Side-chain replacements in an antibody Fv against a Bacteroidota stress-response protein

The starting design was an antibody Fv set against a stress-response A/B barrel domain-containing protein from Bacteroidota, possibly one domain of it. The complexes were modelled, and every binding outcome is a prediction drawn from them rather than a measurement.

Target: MKEEPVRHIVVLKFKDGASKEKVQQITDAFASLERKIPGITSFEHGVNNSQENLNKGFTHVFMVTFENIKARDAYLPHPEHQKFVELLTGSGILEDLFVVDFSLKLKK

Starting design: VH: EVQLVESGGVLVKPGGSLKLSCAASGFKVRFFAMSWVRQTPEKRLEWVATIRPLEDITYYTDDVKGRFTVSRDNARNNLFLQMSHLRSEDTGIYYCSRSRFGIGMNFWGRGTTLTVSS VL: DIQMTQSPTSLSVSVGETVTITCRISENIDGKLAWYQQKEGKSPQLLVYAATYLADGVPSRFSGSGSGTQYSLKINSLQSEDFGNYYCQHYYSYPLTFGGGTKVEIK

The predicted pose of the binder on its target:
């Protein structure tokens, strides 16, 4: 039985004056989870380049795709994910974040 | 280094009020679910209250609803438990703890002792 | 409320023995279970989360297992620093509840 993939979108807002080196450290650590945690089928990220000025200060977008809901549920408690969360929230440069998850409706 | 330090526990008469504090360092309380757990004299652990990360959504064990309020001050990185109408059954060691979704309470403070007695 | 039945309530054991503590749950909690250790005069410390993952710094002689409504904590070759109280706890839904505890004592 096939289950729908799940998209996990994390959008970060960093404090004014945040170190570019620390931002890169966080980006690299997040990207590394793809090879450390099973069930991730893709990892994509980028920096906001929208010209509408509606990003509300959020600049870095990360999209993790899981093969199914079970894989996403296993990701949350995974020790490598927990280590990343500690790095992110303890970095001193994070101002805000938001997270959305949804099951992907695949086109035929 | 993550640290949690509770304070404010004292002897209080039944019916009294008290505010407990928890000073956090090494992380921002805004990003974590923060909880109060008490340990009875019989050594049982009882969850009291939780405040969710980012938003001030709160949950309480039934026997403290209407009497206790959990809150936090994100700017000062403090967690609070405001207690009123205290009963002898509220006696215990009160811990603050930090947790995240998908993981239990991974850091605990040293506790502060509340005694409710005539 | 989800009820948690922890057994045994106490154990008297020697260093080097293997200990198993069980936690039975009144409904399926989907592996959202933690184990805590509390040494005399200290606060609880997380040992295991998500039923099977060891918290940072926890020795590999500890292991968690189980699913659904029944979970276990195992201590292989118990050491002198392992004596104390052990508690299971679910975080599947509010209210959160703890097991009644298991005292593990020498001899």
């Amino acid at each position: 039985m096939k289950e729908e993939p799940v998209r996990h979108i994390v959008v970060l807002k960093f404090k004014d004056g945040a170190s570019k080196e620390k931002v890169q450290q966080i980006t690299d650590a997040f990207a590394s989870l793809e090879r450390k945690i099973p069930g991730i089928t893709s990892f994509e990220h980028g920096v906001n380049n929208s010209q509408e000025n509606l990003n509300k200060g959020f600049t870095h977008v990360f999209m993790v795709t899981f093969e199914n809901i079970k894989a996403r549920d296993a990701y949350l408690p995974h020790p490598e994910h927990q280590k990343f969360v500690e790095l992110l929230t303890g970095s001193g440069i994070l101002e805000d974040l938001f997270v959305v998850d949804f099951s992907l409706k695949l086109k035929k | 280094e993550v640290q949690l330090v509770e304070s404010g526990g004292v002897l209080v008469k039944p019916g009294g009020s008290l505010k407990l504090s928890c000073a956090a360092s090494g992380f921002k309380v805004r990003f974590f679910a923060m909880s109060w757990v008490r340990q009875t004299p019989e050594k049982r652990l009882e969850w009291v209250a939780t405040i969710r990360p980012l938003e001030d959504i709160t949950y309480y064990t039934d026997d403290v609803k209407g009497r206790f309020t959990v809150s936090r001050d994100n700017a000062r990185n403090n967690l609070f438990l405001q207690m009123s109408h205290l009963r002898s059954e509220d006696t215990g060691i009160y811990y603050c703890s930090r947790s995240r979704f998908g993981i239990g309470m991974n850091f605990w403070g040293r506790g502060t002792t509340l005694t409710v007695s005539s | 409320d989800i009820q948690m039945t922890q057994s045994p309530t106490s154990l008297s054991v020697s260093v080097g023995e293997t200990v198993t503590i069980t936690c039975r749950i009144s409904e399926n909690i989907d592996g959202k279970l933690a184990w805590y250790q509390q040494k005399e005069g200290k606060s609880p410390q997380l040992l295991v989360y998500a039923a099977t993952y060891l918290a940072d710094g926890v020795p590999s002689r500890f292991s968690g297992s189980g699913s659904g409504t029944q979970y276990s904590l195992k201590i292989n070759s118990l050491q002198s620093e392992d004596f104390g109280n052990y508690y299971c706890q679910h975080y599947y839904s509010y209210p959160l509840t703890f097991g009644g505890g298991t005292k593990v004592e020498i001899k």

Numbering is sequential along each chain. Heavy CDR-H1 lay across the target's Thr89, Leu94 and neighbouring strand, where heavy Arg30 bonded to the Glu95 backbone and paired with Asp96. CDR-H3 met the helical residues Leu76, Gln82, Val85 and Glu86, while light CDR-L2 rested on the target's Pro77 and Pro79.

1. The first candidate combined heavy I103G with light K32A. Ile103 had packed on the target's Gln82, while Lys32 had no lasting contact. The pair was predicted to render the binder far less potent than the running best, still the starting design. No reliable pose emerged. Glycine may have removed packing and loosened CDR-H3, though the light replacement could also have contributed.

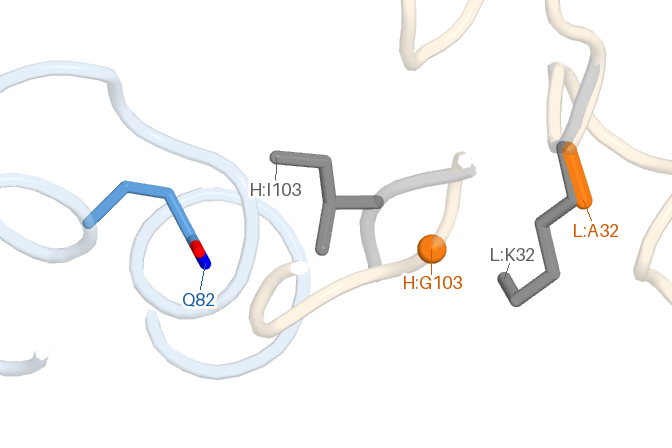
Heavy I103G and light K32A laid onto the earlier pose near target Gln82, with old side chains gray, new ones orange and target residues blue. In every panel, a dashed line is a polar contact in that particular model; a bond that most other predictions lack is treated as absent in the text.

2. Heavy F101E replaced a CDR-H3 ring that lay against the target's Leu76. The prediction was essentially no change from the running best. The glutamate only grazed Leu76 and Gln82, while heavy Arg100 gained a hydrogen bond to Gln82. Either the ring contributed little or the new bond made up for it.

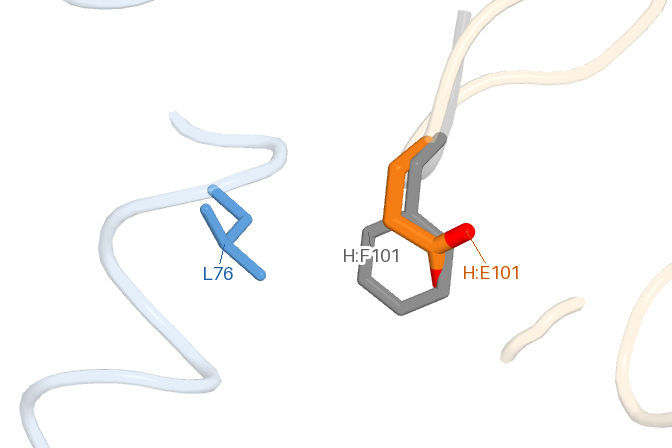
Heavy F101E beside target Leu76.

3. Heavy F31Y came with light Y49R. Phe31 had nestled against the target's Thr89, Leu94 and Leu97, and the framework Tyr49 had brushed Pro77, Pro79 and Gln82. The computed verdict was a badly impaired binder, with no dependable placement. A hydroxyl on that largely nonpolar patch or a charge beside the prolines could have been responsible.

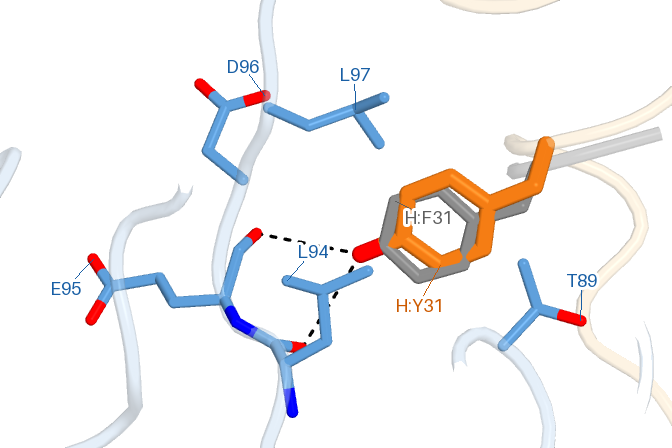
Heavy F31Y among target Thr89, Leu94 and Leu97.

4. Heavy F31L and light Y49L put leucine at the same two sites. Predicted affinity stood about level with the running best. Leu31 kept only the target's Leu97, and Leu49 packed on Pro77. Light Tyr53 also reached Pro77, and heavy Lys28 formed a salt bridge with Glu95, gains that perhaps offset the lost coverage.

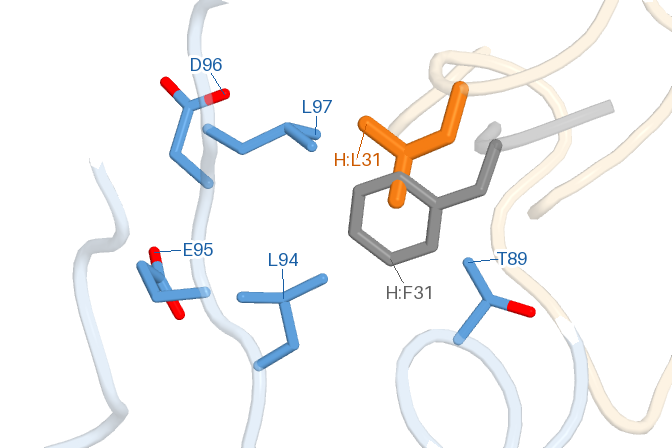
Heavy F31L with target Thr89, Leu94 and Leu97.

5. Heavy F31L was next paired with heavy F101M, exchanging the rings on the target's Leu94 patch and on Leu76. The modelled outcome was a loss of binding, and the pose became uncertain. Each position had tolerated a change before, so giving up both rings together may have been too much.

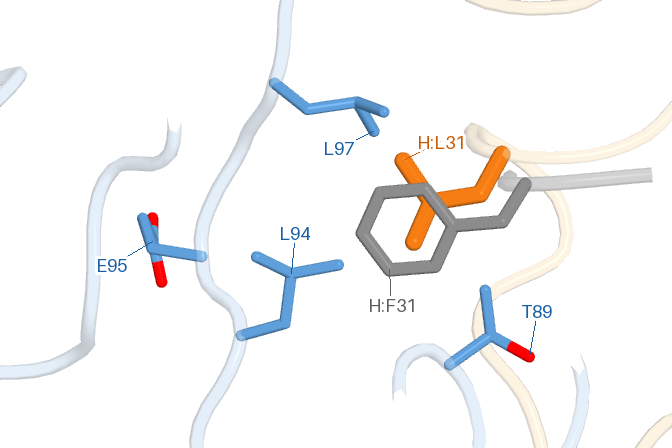
Heavy F31L near target Thr89, Leu94, Glu95 and Leu97.

6. Heavy F31M and light Y49W revisited the residues facing the target's Leu94 patch and its prolines. In the predictions, the pair seemed to hurt binding severely, and no trustworthy complex was found. Flexible methionine may have been a poor stand-in for a flat ring, or tryptophan too bulky.

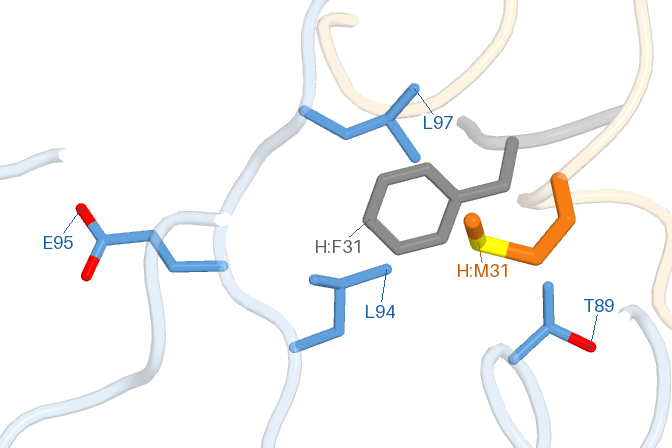
Heavy F31M facing target Thr89, Leu94 and Leu97.

7. Heavy R100I replaced a CDR-H3 arginine that leaned on the target's Val85. It was predicted to make the binder more potent, and the candidate became the running best. Isoleucine packed on both Gln82 and Val85. A compact, branched hydrocarbon probably suited this helical surface better than a long chain carrying a charge that prefers water.

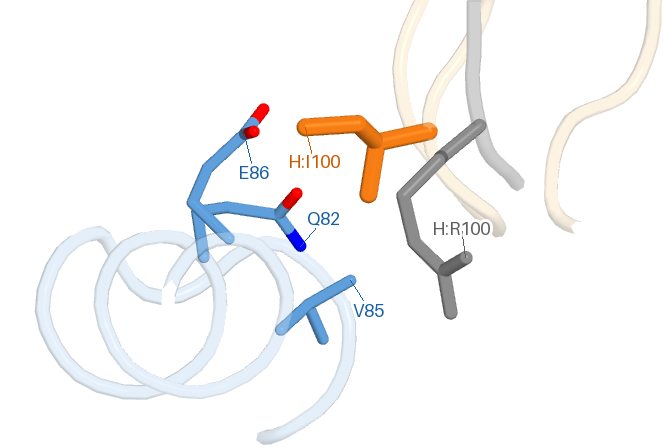
Heavy R100I against target Gln82, Val85 and Glu86.

8. Heavy R98Y was combined with light Y49E. Arg98 had formed a salt bridge with the target's Glu86, and in the running best Tyr49 packed on Pro77 and hydrogen-bonded to its backbone. The prediction was a steep regression, without a credible pose. Losing the ion pair was a plausible cause, as was placing a carboxylate against proline.

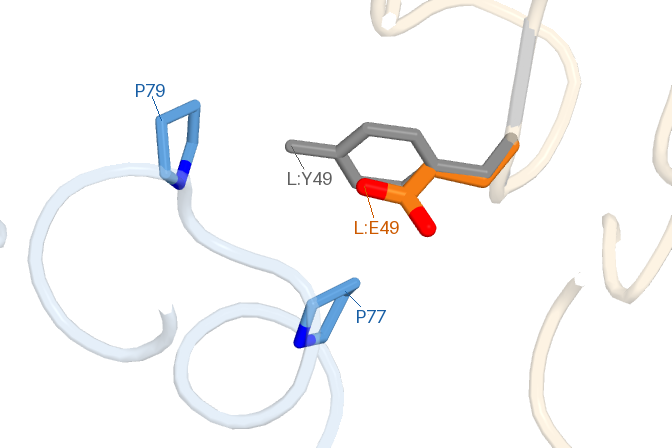
Light Y49E laid onto the earlier pose beside target Pro77 and Pro79.

9. Heavy F31R and light A50G altered the ring on the target's Thr89, Leu94 and Leu97 and the methyl group on Pro77. The modelled verdict was a greatly impaired binder whose position could not be settled. Arginine would have brought charge onto the leucines while glycine gave up a small contact, and the effects could not be separated.

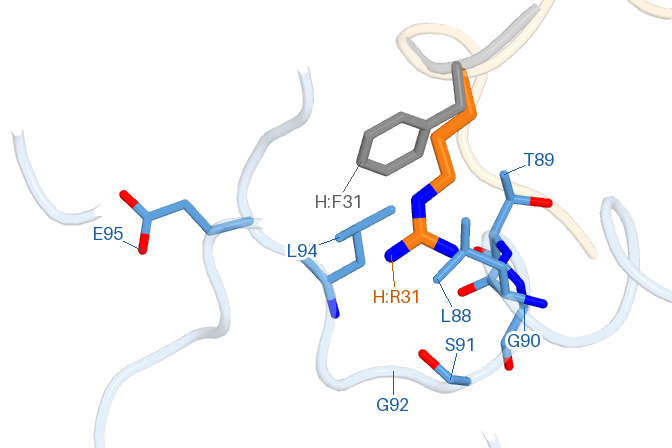
Heavy F31R laid onto the earlier pose near target Thr89, Leu94 and Glu95.

10. Heavy K28E came with light L96Y. Neither old residue held a persistent contact in the running best, though Lys28 had begun near the target's Lys15. Computed affinity stood above the running best, and both replacements were carried forward. Glu28 skimmed Lys15 and Thr89, while Tyr96 stayed clear of the target. Heavy Arg30 lost its Asp96 salt bridge, bonded to the Leu94 backbone and came close to Lys15, and light Tyr53 packed on Pro77. An acid near Lys15 may have eased the local charge, but the contacts did not single out a cause.

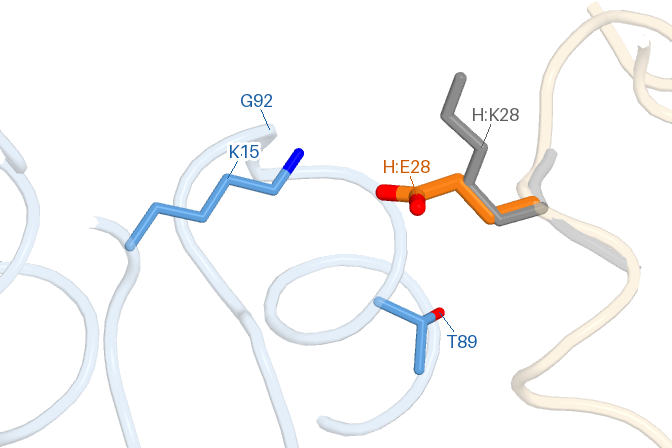
Heavy K28E near target Lys15, Thr89 and Gly92.

11. Heavy F32S and light D30L replaced a ring on the target's Thr89 and an acid close to the like-charged Asp73. The predicted outcome was a loss of binding. Neither new residue kept hold of the target, suggesting that the lost packing outweighed any relief from repulsion.

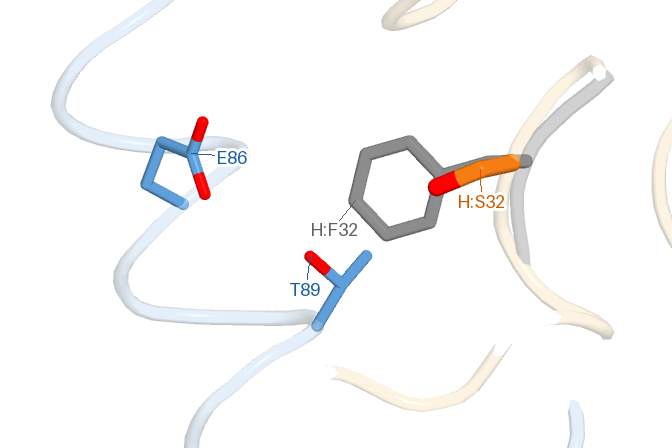
Heavy F32S with target Glu86 and Thr89.

12. Heavy I103V and light Y49G shortened residues that had packed on the target's Gln82 and Pro77, respectively. Together they seemed to help predicted binding, and the candidate became the running best. Val103 touched both Pro77 and Gln82, while Gly49 made no regular contact. Removing the tyrosine may have made room for valine, which, unlike the earlier glycine at heavy 103, retained a branched packing surface. Neither replacement was tested alone.

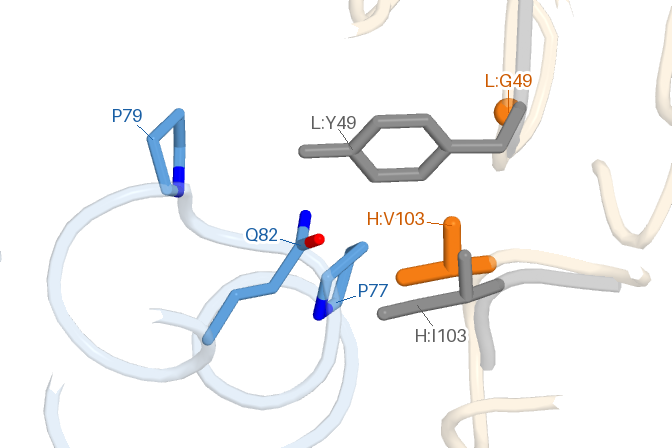
Heavy I103V and light Y49G around target Pro77, Pro79 and Gln82.

13. Heavy F31L and heavy L54V changed both residues that packed on the target's Leu97. The pair was expected to render the binder much less potent than the running best. Leu31 kept Thr89 and Leu94, but Val54 merely brushed Asp96. Uncovering Leu97 probably cost more than was returned by a new salt bridge between heavy Glu28 and the target's Lys15.

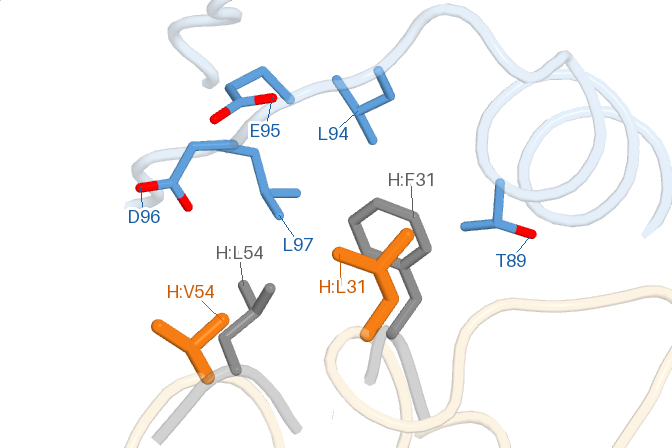
Heavy F31L and L54V beside target Thr89, Leu94, Asp96 and Leu97.

14. Heavy R98V and light A50R replaced the partners of the target's Glu86 and Pro77. The computed result was a large regression. Val98 lost touch with the target, Arg50 formed a salt bridge with Asp73, and the pose shifted. Heavy Ile100 left Gln82, while heavy Arg30 packed on Glu95. The new ion pair apparently could not make up for the old one and the disturbed packing.

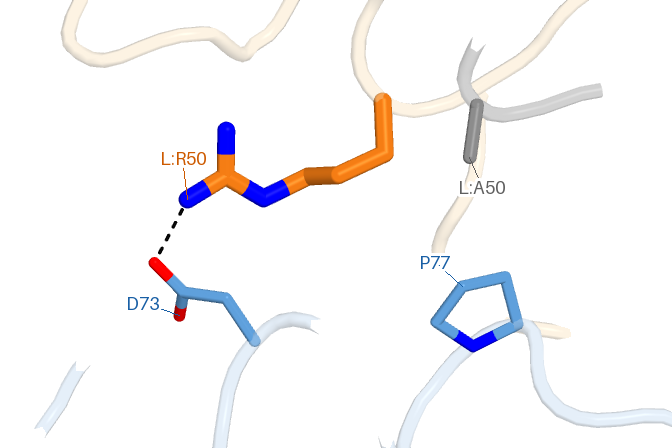
Light A50R with target Asp73 and Pro77.

15. Heavy E28P and heavy F32Y changed two neighbours of the target's Thr89, which Glu28 had grazed and Phe32 had packed against. The predicted verdict was a roughly equivalent binder, so neither was kept. Both new residues packed on Thr89, and Tyr32 hydrogen-bonded to it. Heavy Arg30 left Lys15 and traded its Leu94 backbone bond for the Asp96 salt bridge. Keeping a ring at 32 probably preserved the useful packing, but the extra contacts brought no evident advantage.

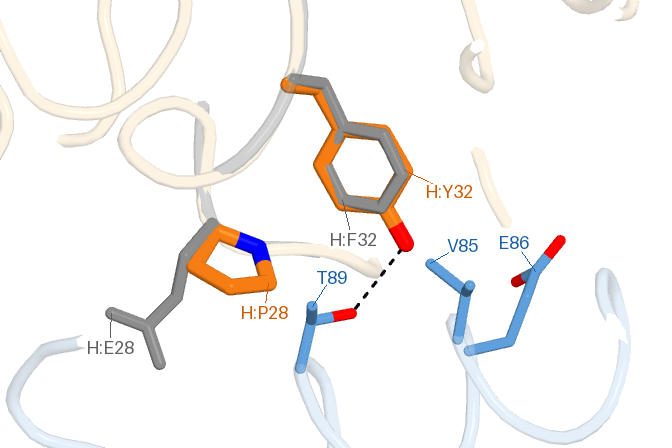
Heavy F32Y and E28P near target Val85, Glu86 and Thr89.

16. Light Y94F removed a hydroxyl from a CDR-L3 residue with no stable target contact. Modelled affinity stood about level with the running best. Phe94 also stayed off the target, which may explain the indifference, although heavy Ile100 lost its packing on Gln82.

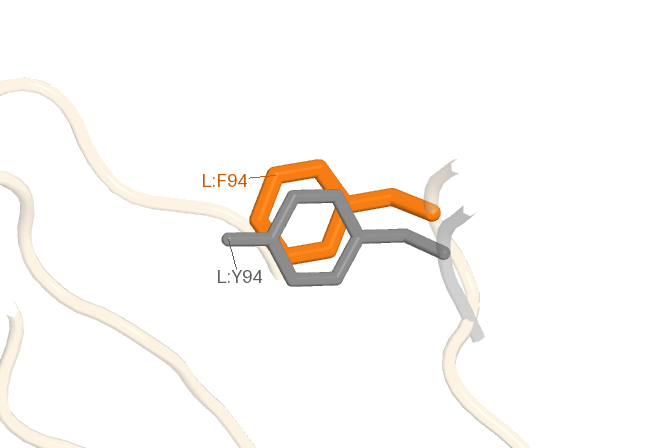
Light Y94F, with no target residue close enough to be drawn.

The best design overall was candidate 12, carrying heavy K28E, R100I and I103V with light Y49G and L96Y. It was predicted to bind far better than the start, with a confidently modelled interface.

Final design: VH: EVQLVESGGVLVKPGGSLKLSCAASGFEVRFFAMSWVRQTPEKRLEWVATIRPLEDITYYTDDVKGRFTVSRDNARNNLFLQMSHLRSEDTGIYYCSRSIFGVGMNFWGRGTTLTVSS VL: DIQMTQSPTSLSVSVGETVTITCRISENIDGKLAWYQQKEGKSPQLLVGAATYLADGVPSRFSGSGSGTQYSLKINSLQSEDFGNYYCQHYYSYPYTFGGGTKVEIK

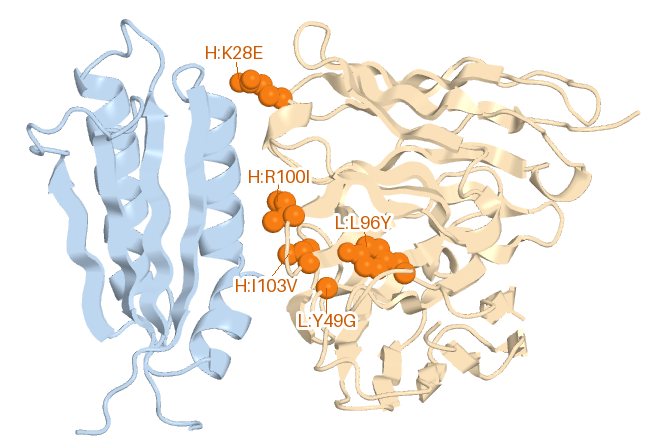
The final complex, target pale blue and binder pale orange, with side chains that differ from the start as orange spheres.

The predictions favored nonpolar cover for the target's Thr89, Leu94 and Leu97, supplied by heavy Phe31, an aromatic ring at heavy 32 and heavy Leu54. Around Gln82 and Pro77 they favored compact, branched residues at heavy 100 and 103, alongside light Ala50 and Tyr53, with no side chain needed at light 49 when heavy 103 was valine. The polar anchors were heavy Arg98 on Glu86 and heavy Arg30 on the Leu94 and Glu95 backbone, while glutamate or proline served at heavy 28.

The predictions argued against uncovering Leu97, stripping the side chain from heavy 103, giving up Arg98, or placing charge at heavy 31 or light 49, and against greater bulk at light 49 or 50. Those warnings all came from paired replacements. Only heavy R100I showed a predicted gain on its own, and added salt bridges did not reliably improve a design.